# Mutations in an antibody Fv designed against a YraN family protein

Sequence of the target, a YraN family protein from a Bacteroidota bacterium (possibly a single domain): MGPYGEALAAAYLRTQGYRLLFQNWRSGPHEIDLIAWHQGELAFIEVRTVSAHAPSPPETSIGPSKQAALHRAIQHFLQENPAYSALPARIDIVAIRLTHPPEVVLLPDAFR

Starting Fv, numbered sequentially along each chain (H: heavy, L: light; unprefixed residues are the target's): VH: QVQLQQSGADLVRPGASVKLSCTASGFRSIHDFMHWVKQRPEQGLEWIGRILPVNGDTKYAPKFQDKATLTADTSSNTAYLQLSSLTSEDTAVYYCGRVLSKKSWGQGTTLTVSS VL: DIVMTQSQKLMSTSVGDRVSITCKASQIVGEYVAWYQQKPGQSPKPLIYLADDRNTGVPDRFTGSGSGTDFTLTINNVQSDDLADYFCLQLKTDSLTFGAGTKLELK

Modelled complex:
């Protein structure tokens, strides 16, 4: 389900003018689903999927614990990849309900 | 919609120090670096260095390591460039900004070093 | 430090012409190059990201190309509004360096 949701997100983002740089980036305990260049910014993308039958919409907020983990992962990414330090950063959410066709919502600059 | 407001023009004597400021309308991300660039009249752009305001992490171009000091105050959303031991070669316009963001360069601060 | 060399300091052109501004890096920088435009009295404005990715609002007549060490900004059908200074910038390292600039002026 995760790899399928991430593949859907990657395909959707390309239609939205994103230039994908990393997919499923991992370093130690740190994970980032997608990393892309879009319109002068470095976008760190969290992909969320829910089943077609889930009771809540897929665009729900990311909780404080997950936000903190993502910020630590981003900090680690920039330490390992100093060329990207010149790029302004943001966090985007791609929320997917796995219907037919999938319902995809892009939430740019979702939290700071 | 983020804007950077830089301090006004300054006229200083050789040998003095000056502290230039750059205030953001708000943080976009705790991972955003603030960069400083120098431009002398009729000349190109020189990168001075950058700071990550959230933790104060800095990097300087070799030419500016003994000339410039970068600091930031997150409570006021302000980054600072301090220049020491000023000479006529420090006369320039100084820009703050996010290097690749189309909307995040300050207006520039003109510094004139003259006796 | 990586030196970015713009071999032409001044280029003269006419409205409607095609102009190519070059930039050479002293080391391989891959695609980590940007191009800036600066008009008199204004802050620099980014035109091209990552060698060839045009910033929003930049006309299609501006194209970036190249990789590795050799980079080109091409302006097709030059307009009077395009008369400015043009700088390349390398982003490969955490110690950024600009080219010295190329001034584009009208014949």
């Amino acid at each position: 389900m995760g790899p399928y949701g991430e593949a859907l997100a990657a395909a959707y983002l390309r239609t939205q003018g994103y230039r994908l740089l990393f997919q499923n980036w991992r370093s130690g305990p740190h994970e980032i689903d997608l990393i892309a260049w879009h319109q002068g910014e470095l976008a760190f993308i969290e992909v969320r999927t829910v089943s077609a039958h889930a009771p809540s919409p897929p665009e729900t907020s990311i909780g404080p614990s997950k936000q903190a983990a993502l910020h630590r992962a981003i900090q680690h990414f920039l330490q390992e990849n100093p060329a990207y330090s010149a790029l302004p950063a943001r966090i985007d959410i791609v929320a997917i309900r796995l219907t037919h066709p999938p319902e995809v919502v892009l939430l740019p600059d979702a939290f700071r | 919609q983020v804007q950077l407001q830089q301090s006004g023009a300054d006229l200083v004597r050789p040998g003095a120090s000056v502290k230039l400021s750059c205030t953001a309308s708000g943080f976009r991300s705790i991972h955003d670096f603030m960069h400083w660039v120098k431009q002398r009249p009729e000349q190109g752009l020189e990168w001075i260095g950058r700071i990550l305001p959230v933790n104060g992490d800095t990097k300087y171009a070799p030419k500016f390591q003994d000339k410039a000091t970068l600091t930031a105050d997150t409570s006021s959303n302000t980054a600072y460039l301090q220049l020491s031991s000023l000479t006529s070669e420090d006369t320039a316009v100084y820009y703050c900004g996010r290097v690749l963001s189309k909307k995040s360069w300050g207006q520039g601060t003109t510094l004139t070093v003259s006796s | 430090d990586i030196v970015m060399t713009q071999s032409q300091k001044l280029m003269s052109t006419s409205v409607g012409d095609r102009v190519s501004i070059t930039c050479k890096a002293s080391q391989i920088v891959g695609e980590y190059v940007a191009w800036y435009q600066q008009k008199p009295g204004q802050s620099p404005k980014p035109l091209i990201y990552l060698a060839d990715d045009r910033n929003t609002g930049v006309p299609d007549r501006f194209t970036g190309s190249g990789s590795g060490t050799d980079f080109t900004l091409t302006i097709n059908n030059v307009q009077s509004d395009d008369l400015a200074d043009y700088f390349c910038l390398q982003l490969k390292t955490d110690s950024l360096t600009f080219g010295a600039g190329t001034k584009l002026e009208l014949k």

All structures and mutation effects described here were computed, not measured.

## Heavy-chain contacts along the target's Ser85 to Ala89 segment

The H:F33Y + H:L100S change seemed, in prediction, to hurt, and the starting Fv remained the working design. In that Fv, H:Phe33 of CDR-H1 lay against Leu78 and Ser85, and H:Leu100 of CDR-H3 against Leu87. The variant could not be placed reliably on the target, so its contacts were unknown. Exchanging leucine for a small, polar serine may have removed useful nonpolar contact, but the two mutations were not separated.

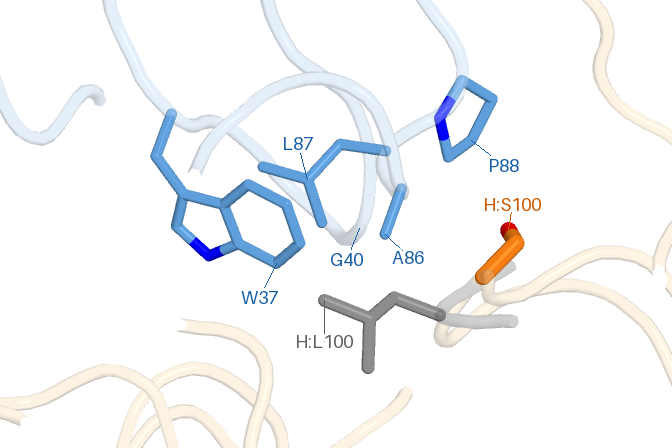
H:L100S near target Trp37, Ala86, Leu87 and Pro88, with the old side chain gray, the new one orange and the target's residues blue. Dashes in these pictures mark polar contacts in a single prediction; the text follows the consensus of the predictions, so the two can differ.

The next design, H:D32N, was a predicted regression from the working design and was dropped. H:Asp32 in CDR-H1 had formed a hydrogen bond to the backbone of Ala89. Asparagine keeps the size of aspartate while removing its charge, and can still form hydrogen bonds, yet the modelled binding mode became uncertain. The contacts did not explain the loss.

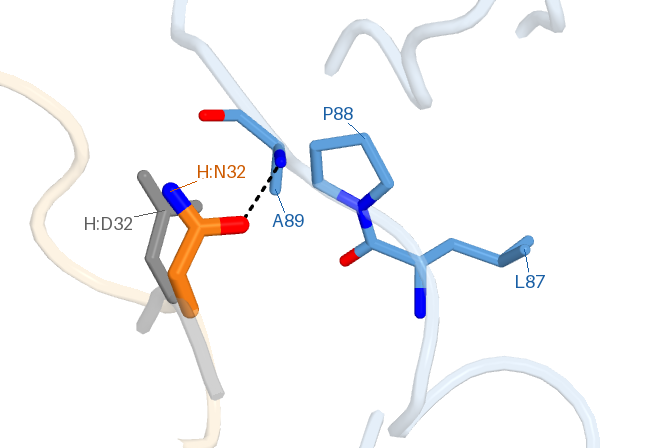
H:D32N beside target Leu87, Pro88 and Ala89.

Variant H:S101G behaved in the model as an improved binder and became the working design. H:Ser101 in CDR-H3 had only grazed Pro88, and the glycine made similarly marginal contact with Gly40 and Pro88. Elsewhere, H:Ser29 came to rest against Ala89. Since glycine has no side chain to offer, the gain may have come from extra room or backbone freedom that let the loops settle differently.

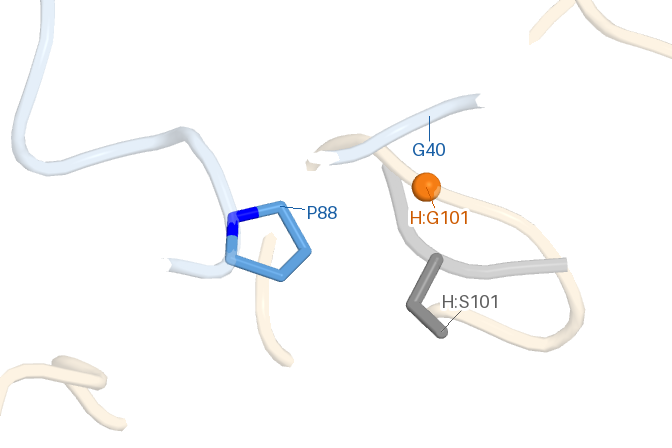
H:S101G with target Gly40 and Pro88.

## Light-chain positions facing Pro82 to Tyr84

The L:T93D variant was predicted to bind about as strongly as the working design and was not kept. L:Thr93 in CDR-L3 had no consistent contact with the target, and the aspartate only brushed Pro82. The position was probably too peripheral for the added charge to matter.

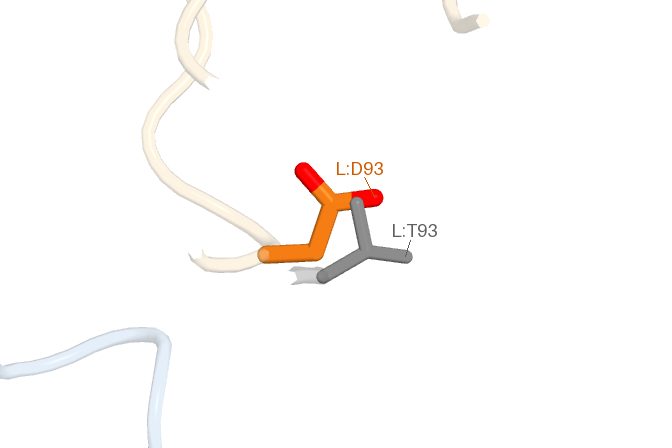
L:T93D, with no target residue near enough to be drawn.

The double mutant H:D32N + L:Y32F was classed as reducing predicted affinity and was discarded. In the working design, H:Asp32 touched Pro88 and bonded to the Ala89 backbone, while L:Tyr32 in CDR-L1 both lay against Tyr84 and hydrogen-bonded to it. Phenylalanine lacks the tyrosine hydroxyl, but no dependable complex emerged to show the consequences. H:D32N had already fared poorly alone, so the result said little about L:Y32F.

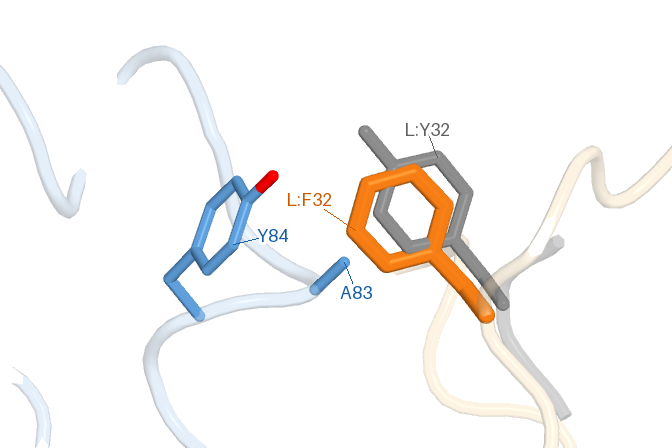
L:Y32F next to target Ala83 and Tyr84, with the variant superposed on the earlier design's pose.

## Heavy-chain residues around Ile74, Pro88 and Ile91

The H:H31I + H:D32N change appeared to help predicted binding, and both mutations entered the working design. H:His31 had hydrogen-bonded to His71 and contacted His71, Ile74 and Gln75, all on one target helix. H:Ile31 kept the contact with Ile74 and reached Ala89, Arg90 and Ile91 on a neighbouring strand. H:Asn32 retained the aspartate's Pro88 contact and its bond to the Ala89 backbone, and also lay against Ala89.

Nearby, H:Arg28 gained a bond to the Ala89 backbone and contact with Arg90, though it also sat close to the like charge of Arg112. The H:Ser29 contact with Ala89 and a hydrogen bond from L:Asp53 to Trp37 were lost. A nonpolar side chain plausibly suited the surface formed by Ile74, Ala89 and Ile91 better than histidine did. H:H31I was never tested alone, however, and the pairing showed that the effect of H:D32N could depend on its neighbours.

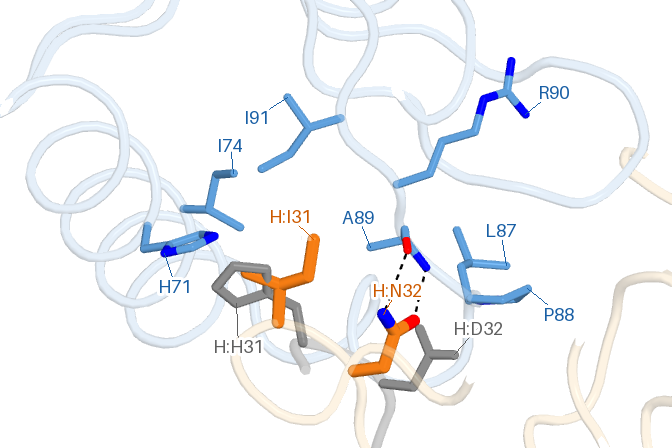
H:H31I + H:D32N among target His71, Ile74, Pro88, Ala89, Arg90 and Ile91.

For H:L100I, the prediction was essentially no change from the working design, and leucine was retained. Both residues rested against Leu87 and Pro88. This part of the target loop apparently accepted either branching pattern in a nonpolar side chain of this size.

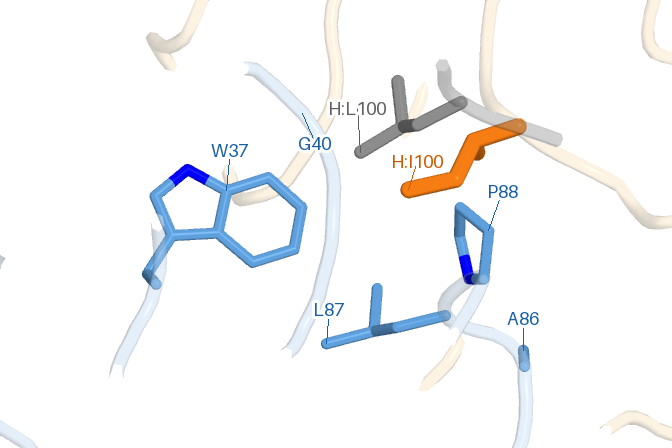
H:L100I near target Ala86, Leu87 and Pro88.

Variant H:I31V was modelled as a severely compromised binder and was not carried forward. Valine still touched Ile74, Ala89 and Ile91, but lost the isoleucine's contact with Arg90. The residues differ by a single methylene group, so the size of the effect suggested that this site needed to be closely filled.

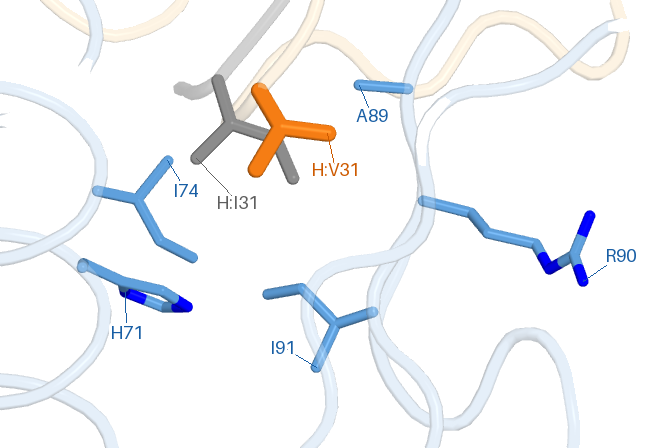
H:I31V facing target Ile74, Ala89, Arg90 and Ile91.

It seemed from the model that H:I30L bound about as strongly as the working design, which stayed as it was. Like isoleucine, leucine at this CDR-H1 position lay against His71 and formed a backbone hydrogen bond to Gln75. The L:Asp53 bond to Trp37 reappeared without evident benefit. A bond made through the main chain would be expected to survive such an exchange of side chains.

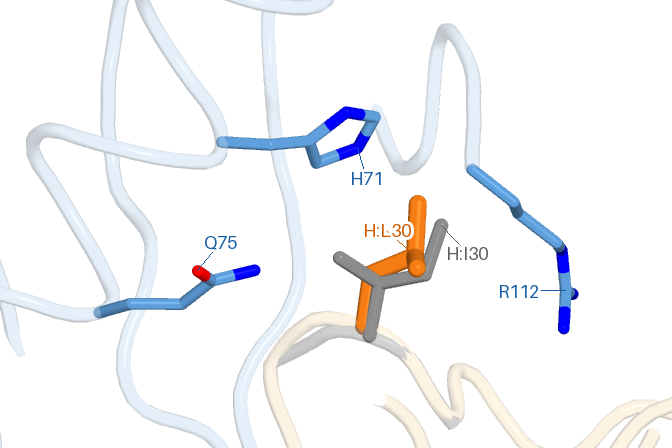
H:I30L with target His71, Gln75 and Arg112.

Mutant H:I31F was classed as affinity-reducing in the prediction and was set aside. Phenylalanine reached the same residues as isoleucine, namely Ile74, Ala89, Arg90 and Ile91, and H:Ile30 gained contact with Ile74. However, H:Arg28 lost its salt bridge to Glu41, its bond to the Ala89 backbone and its contact with Arg90. The larger ring may have shifted the surrounding loop. Together with the valine result, this pointed to a preference for a particular size and shape at H:31, beyond hydrophobicity alone.

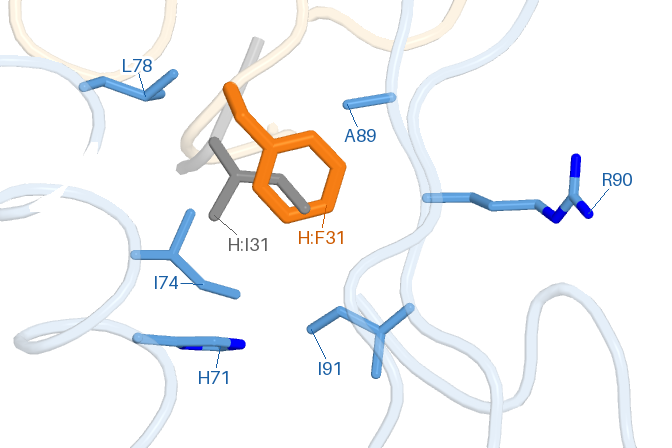
H:I31F among target Ile74, Leu78, Ala89, Arg90 and Ile91.

## CDR-H1 and the target's C-terminal residues

The H:R28K + H:N32Q + L:Y49K change seemed to hurt predicted binding badly, and none of it was kept. In the working design, H:Arg28 formed salt bridges with Glu41 and Asp109, bonded to the Ala89 backbone and lay against Arg90 and Arg112. H:Asn32 contacted Pro88 and also bonded to the Ala89 backbone, while the framework residue L:Tyr49 touched Gly40 and bonded to its backbone. The variant had no well-defined position on the target. Lysine offers fewer hydrogen-bond donors than arginine, glutamine is longer than asparagine, and the light-chain mutation replaced a ring with a charge. Any of these could have contributed.

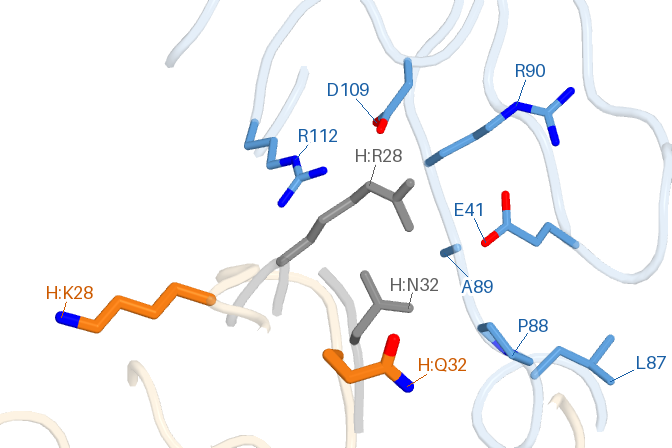
H:R28K + H:N32Q near target Glu41, Pro88, Ala89, Arg90, Asp109 and Arg112.

H:R28N gave a large predicted improvement and became the working design. The arginine's salt bridges and its contacts with Ala89, Arg90 and Arg112 gave way to a different arrangement, in which asparagine hydrogen-bonded to His71 and to the backbone of Phe111 and lay against Phe111. The L:Asp53 bond to Trp37 returned, while contacts of H:Asn32 with Pro88 and H:Val99 with Ala86 disappeared.

The salt bridges had evidently been dispensable. The arginine had made them while close to the positively charged Arg112, and a short, neutral amide probably benefited both from avoiding that repulsion and from fitting the nearby hydrogen-bonding groups.

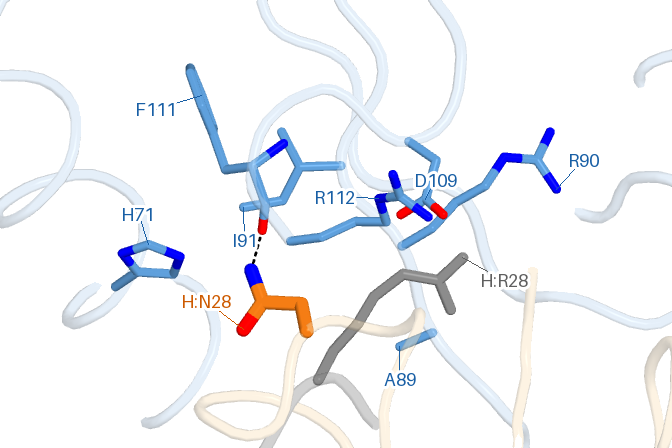
H:R28N with target His71, Arg90, Asp109, Phe111 and Arg112.

Variant H:N32G + H:F33T behaved in the model as a much poorer binder and was dropped. H:Asn32 had lain against Ala89 and bonded to its backbone, and H:Phe33 had covered Ser85. No trustworthy complex was obtained for the variant. Removing an amide and an aromatic ring from adjacent positions probably left too little to engage this segment, although the share of each was unknown.

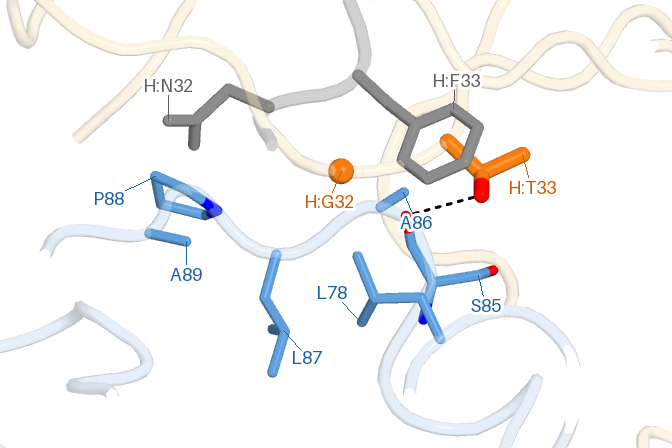
H:N32G + H:F33T along target Leu78 and Ser85 to Ala89.

The H:N28Y + H:I31V variant was expected to bind far less strongly than the working design and was also left behind. Its placement was too uncertain for contacts to be assigned. It exchanged the amide that bonded to His71 and Phe111 for a bulky ring, and shortened the side chain seated against Ile74 and Ala89 to Ile91. H:I31V had been very damaging alone, so the cost of the tyrosine could not be judged.

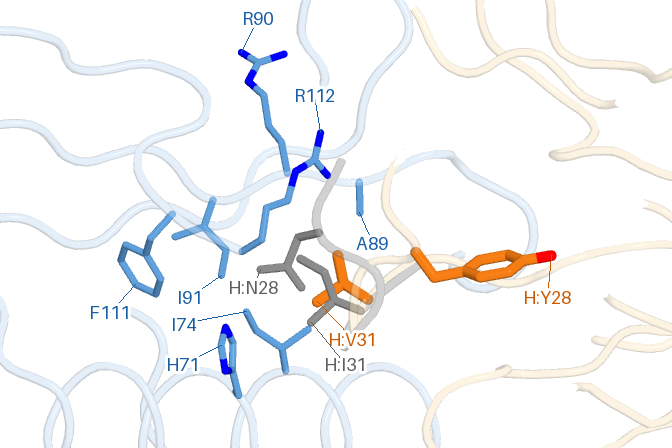
H:N28Y + H:I31V near target His71, Ile74, Ala89, Ile91 and Phe111.

The triple mutant H:F27I + H:I31L + L:L96I was classed as strongly reducing predicted affinity and was not adopted. H:Phe27 had grazed Arg112, whereas isoleucine there had no persistent target contact. H:Leu31 touched the same residues as H:Ile31, and in CDR-L3, L:Ile96 met Ala86 more fully than leucine had. H:Phe33 gained contact with Leu78, and L:Tyr32 with Tyr84.

The conspicuous loss was at the unmutated H:Asn28, which gave up its bonds to His71 and the Phe111 backbone along with its contact with Phe111. Either CDR-H1 mutation might have moved the loop, but the design did not identify which mutation was responsible.

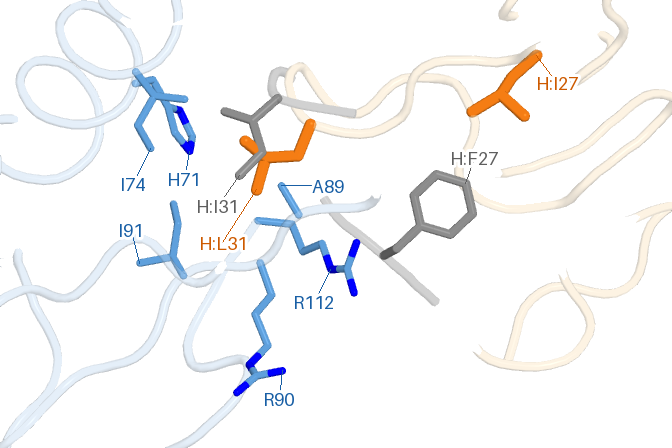
H:F27I + H:I31L with target His71, Ile74, Ala89, Ile91 and Arg112.

## Contacts near Trp37, Leu78 and Tyr84

The L:Y49V change seemed to do nothing to predicted binding, and tyrosine was retained. This framework tyrosine had lain against Trp37, Gln39 and Gly40, whereas valine reached only Trp37. A salt bridge between L:Asp53 and Arg19 was also lost. These contacts apparently contributed little, in contrast to the sensitivity to size seen at H:31.

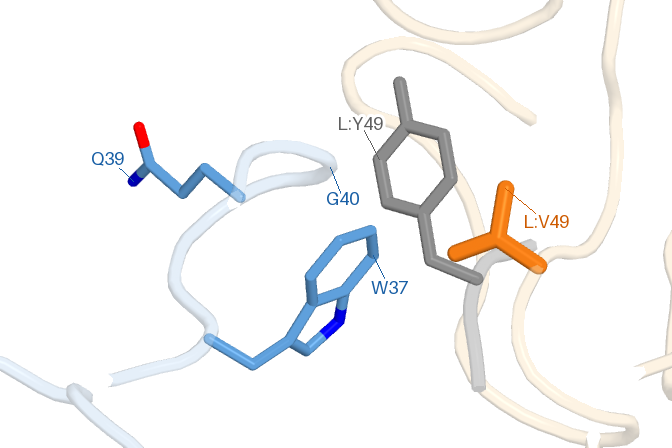
L:Y49V beside target Trp37, Gln39 and Gly40.

H:I30S + H:F33Y + L:Y32F was a predicted improvement on the working design, and all three mutations were carried forward. H:Ser30 gave up the isoleucine's contact with His71 but kept the backbone bond to Gln75. H:Tyr33 lay against Leu78 as well as Ser85, which phenylalanine had already touched. L:Phe32 traded the tyrosine's hydrogen bond to Tyr84 for contact with Ala83 and Tyr84, and H:Leu52 in CDR-H2 came against Gln75.

Broader contact by the aromatic rings may have accounted for the gain, but no mutation was isolated. H:F33Y and L:Y32F had each appeared in an earlier design that fared worse, with different partners and in a different background.

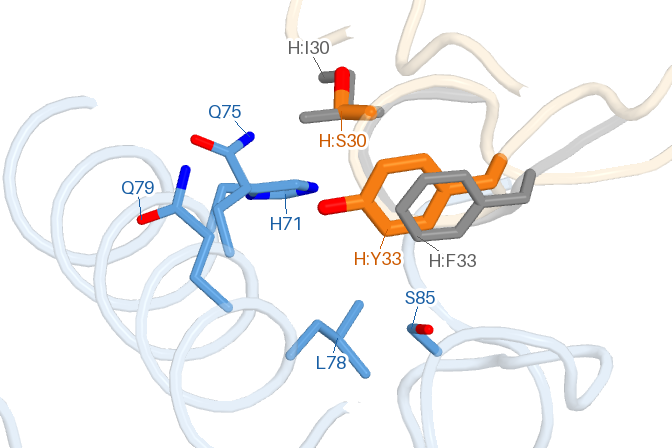
H:I30S + H:F33Y near target His71, Gln75, Leu78 and Ser85.

## The resulting complex

That design was the best overall, with a confidently modelled interface and predicted binding far better than that of the starting Fv. It carried H:R28N + H:I30S + H:H31I + H:D32N + H:F33Y + H:S101G + L:Y32F.

Final sequence: VH: QVQLQQSGADLVRPGASVKLSCTASGFNSSINYMHWVKQRPEQGLEWIGRILPVNGDTKYAPKFQDKATLTADTSSNTAYLQLSSLTSEDTAVYYCGRVLGKKSWGQGTTLTVSS VL: DIVMTQSQKLMSTSVGDRVSITCKASQIVGEFVAWYQQKPGQSPKPLIYLADDRNTGVPDRFTGSGSGTDFTLTINNVQSDDLADYFCLQLKTDSLTFGAGTKLELK

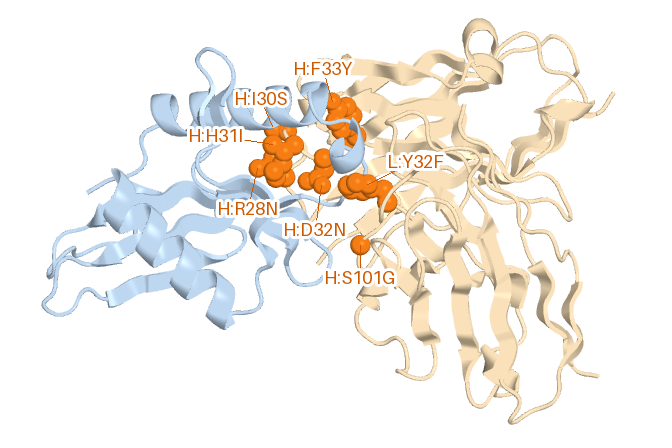
The whole final complex, with the target pale blue, the binder pale orange and the side chains that differ from the start as orange spheres.

## What the predictions favored at this target

The interface depended most clearly on CDR-H1. At H:28, the predictions favored a short, neutral amide bonding to His71 and the Phe111 backbone over an arginine beside Arg112, despite the arginine's salt bridges. At H:31, they favored isoleucine against Ile74, Ala89, Arg90 and Ile91. The smaller valine and larger phenylalanine were both worse, and leucine appeared only in a poorly performing combination. H:32 supplied a hydrogen bond to the Ala89 backbone, with asparagine favored only in designs that also had H:Ile31.

Around this core, the best design placed aromatic rings at H:33, against Leu78 and Ser85, and at L:32, against Ala83 and Tyr84. Glycine was preferred to serine at H:101, and leucine or isoleucine served equally at H:100 beside Pro88. H:30 kept its backbone bond to Gln75 with every side chain tried, while L:49 and L:93 were indifferent to the single mutations tested.

The predictions argued against resizing H:31, placing arginine next to Arg112, shrinking H:32 and H:33 together, and altering CDR-H1 in ways that pulled H:Asn28 away from His71 and Phe111.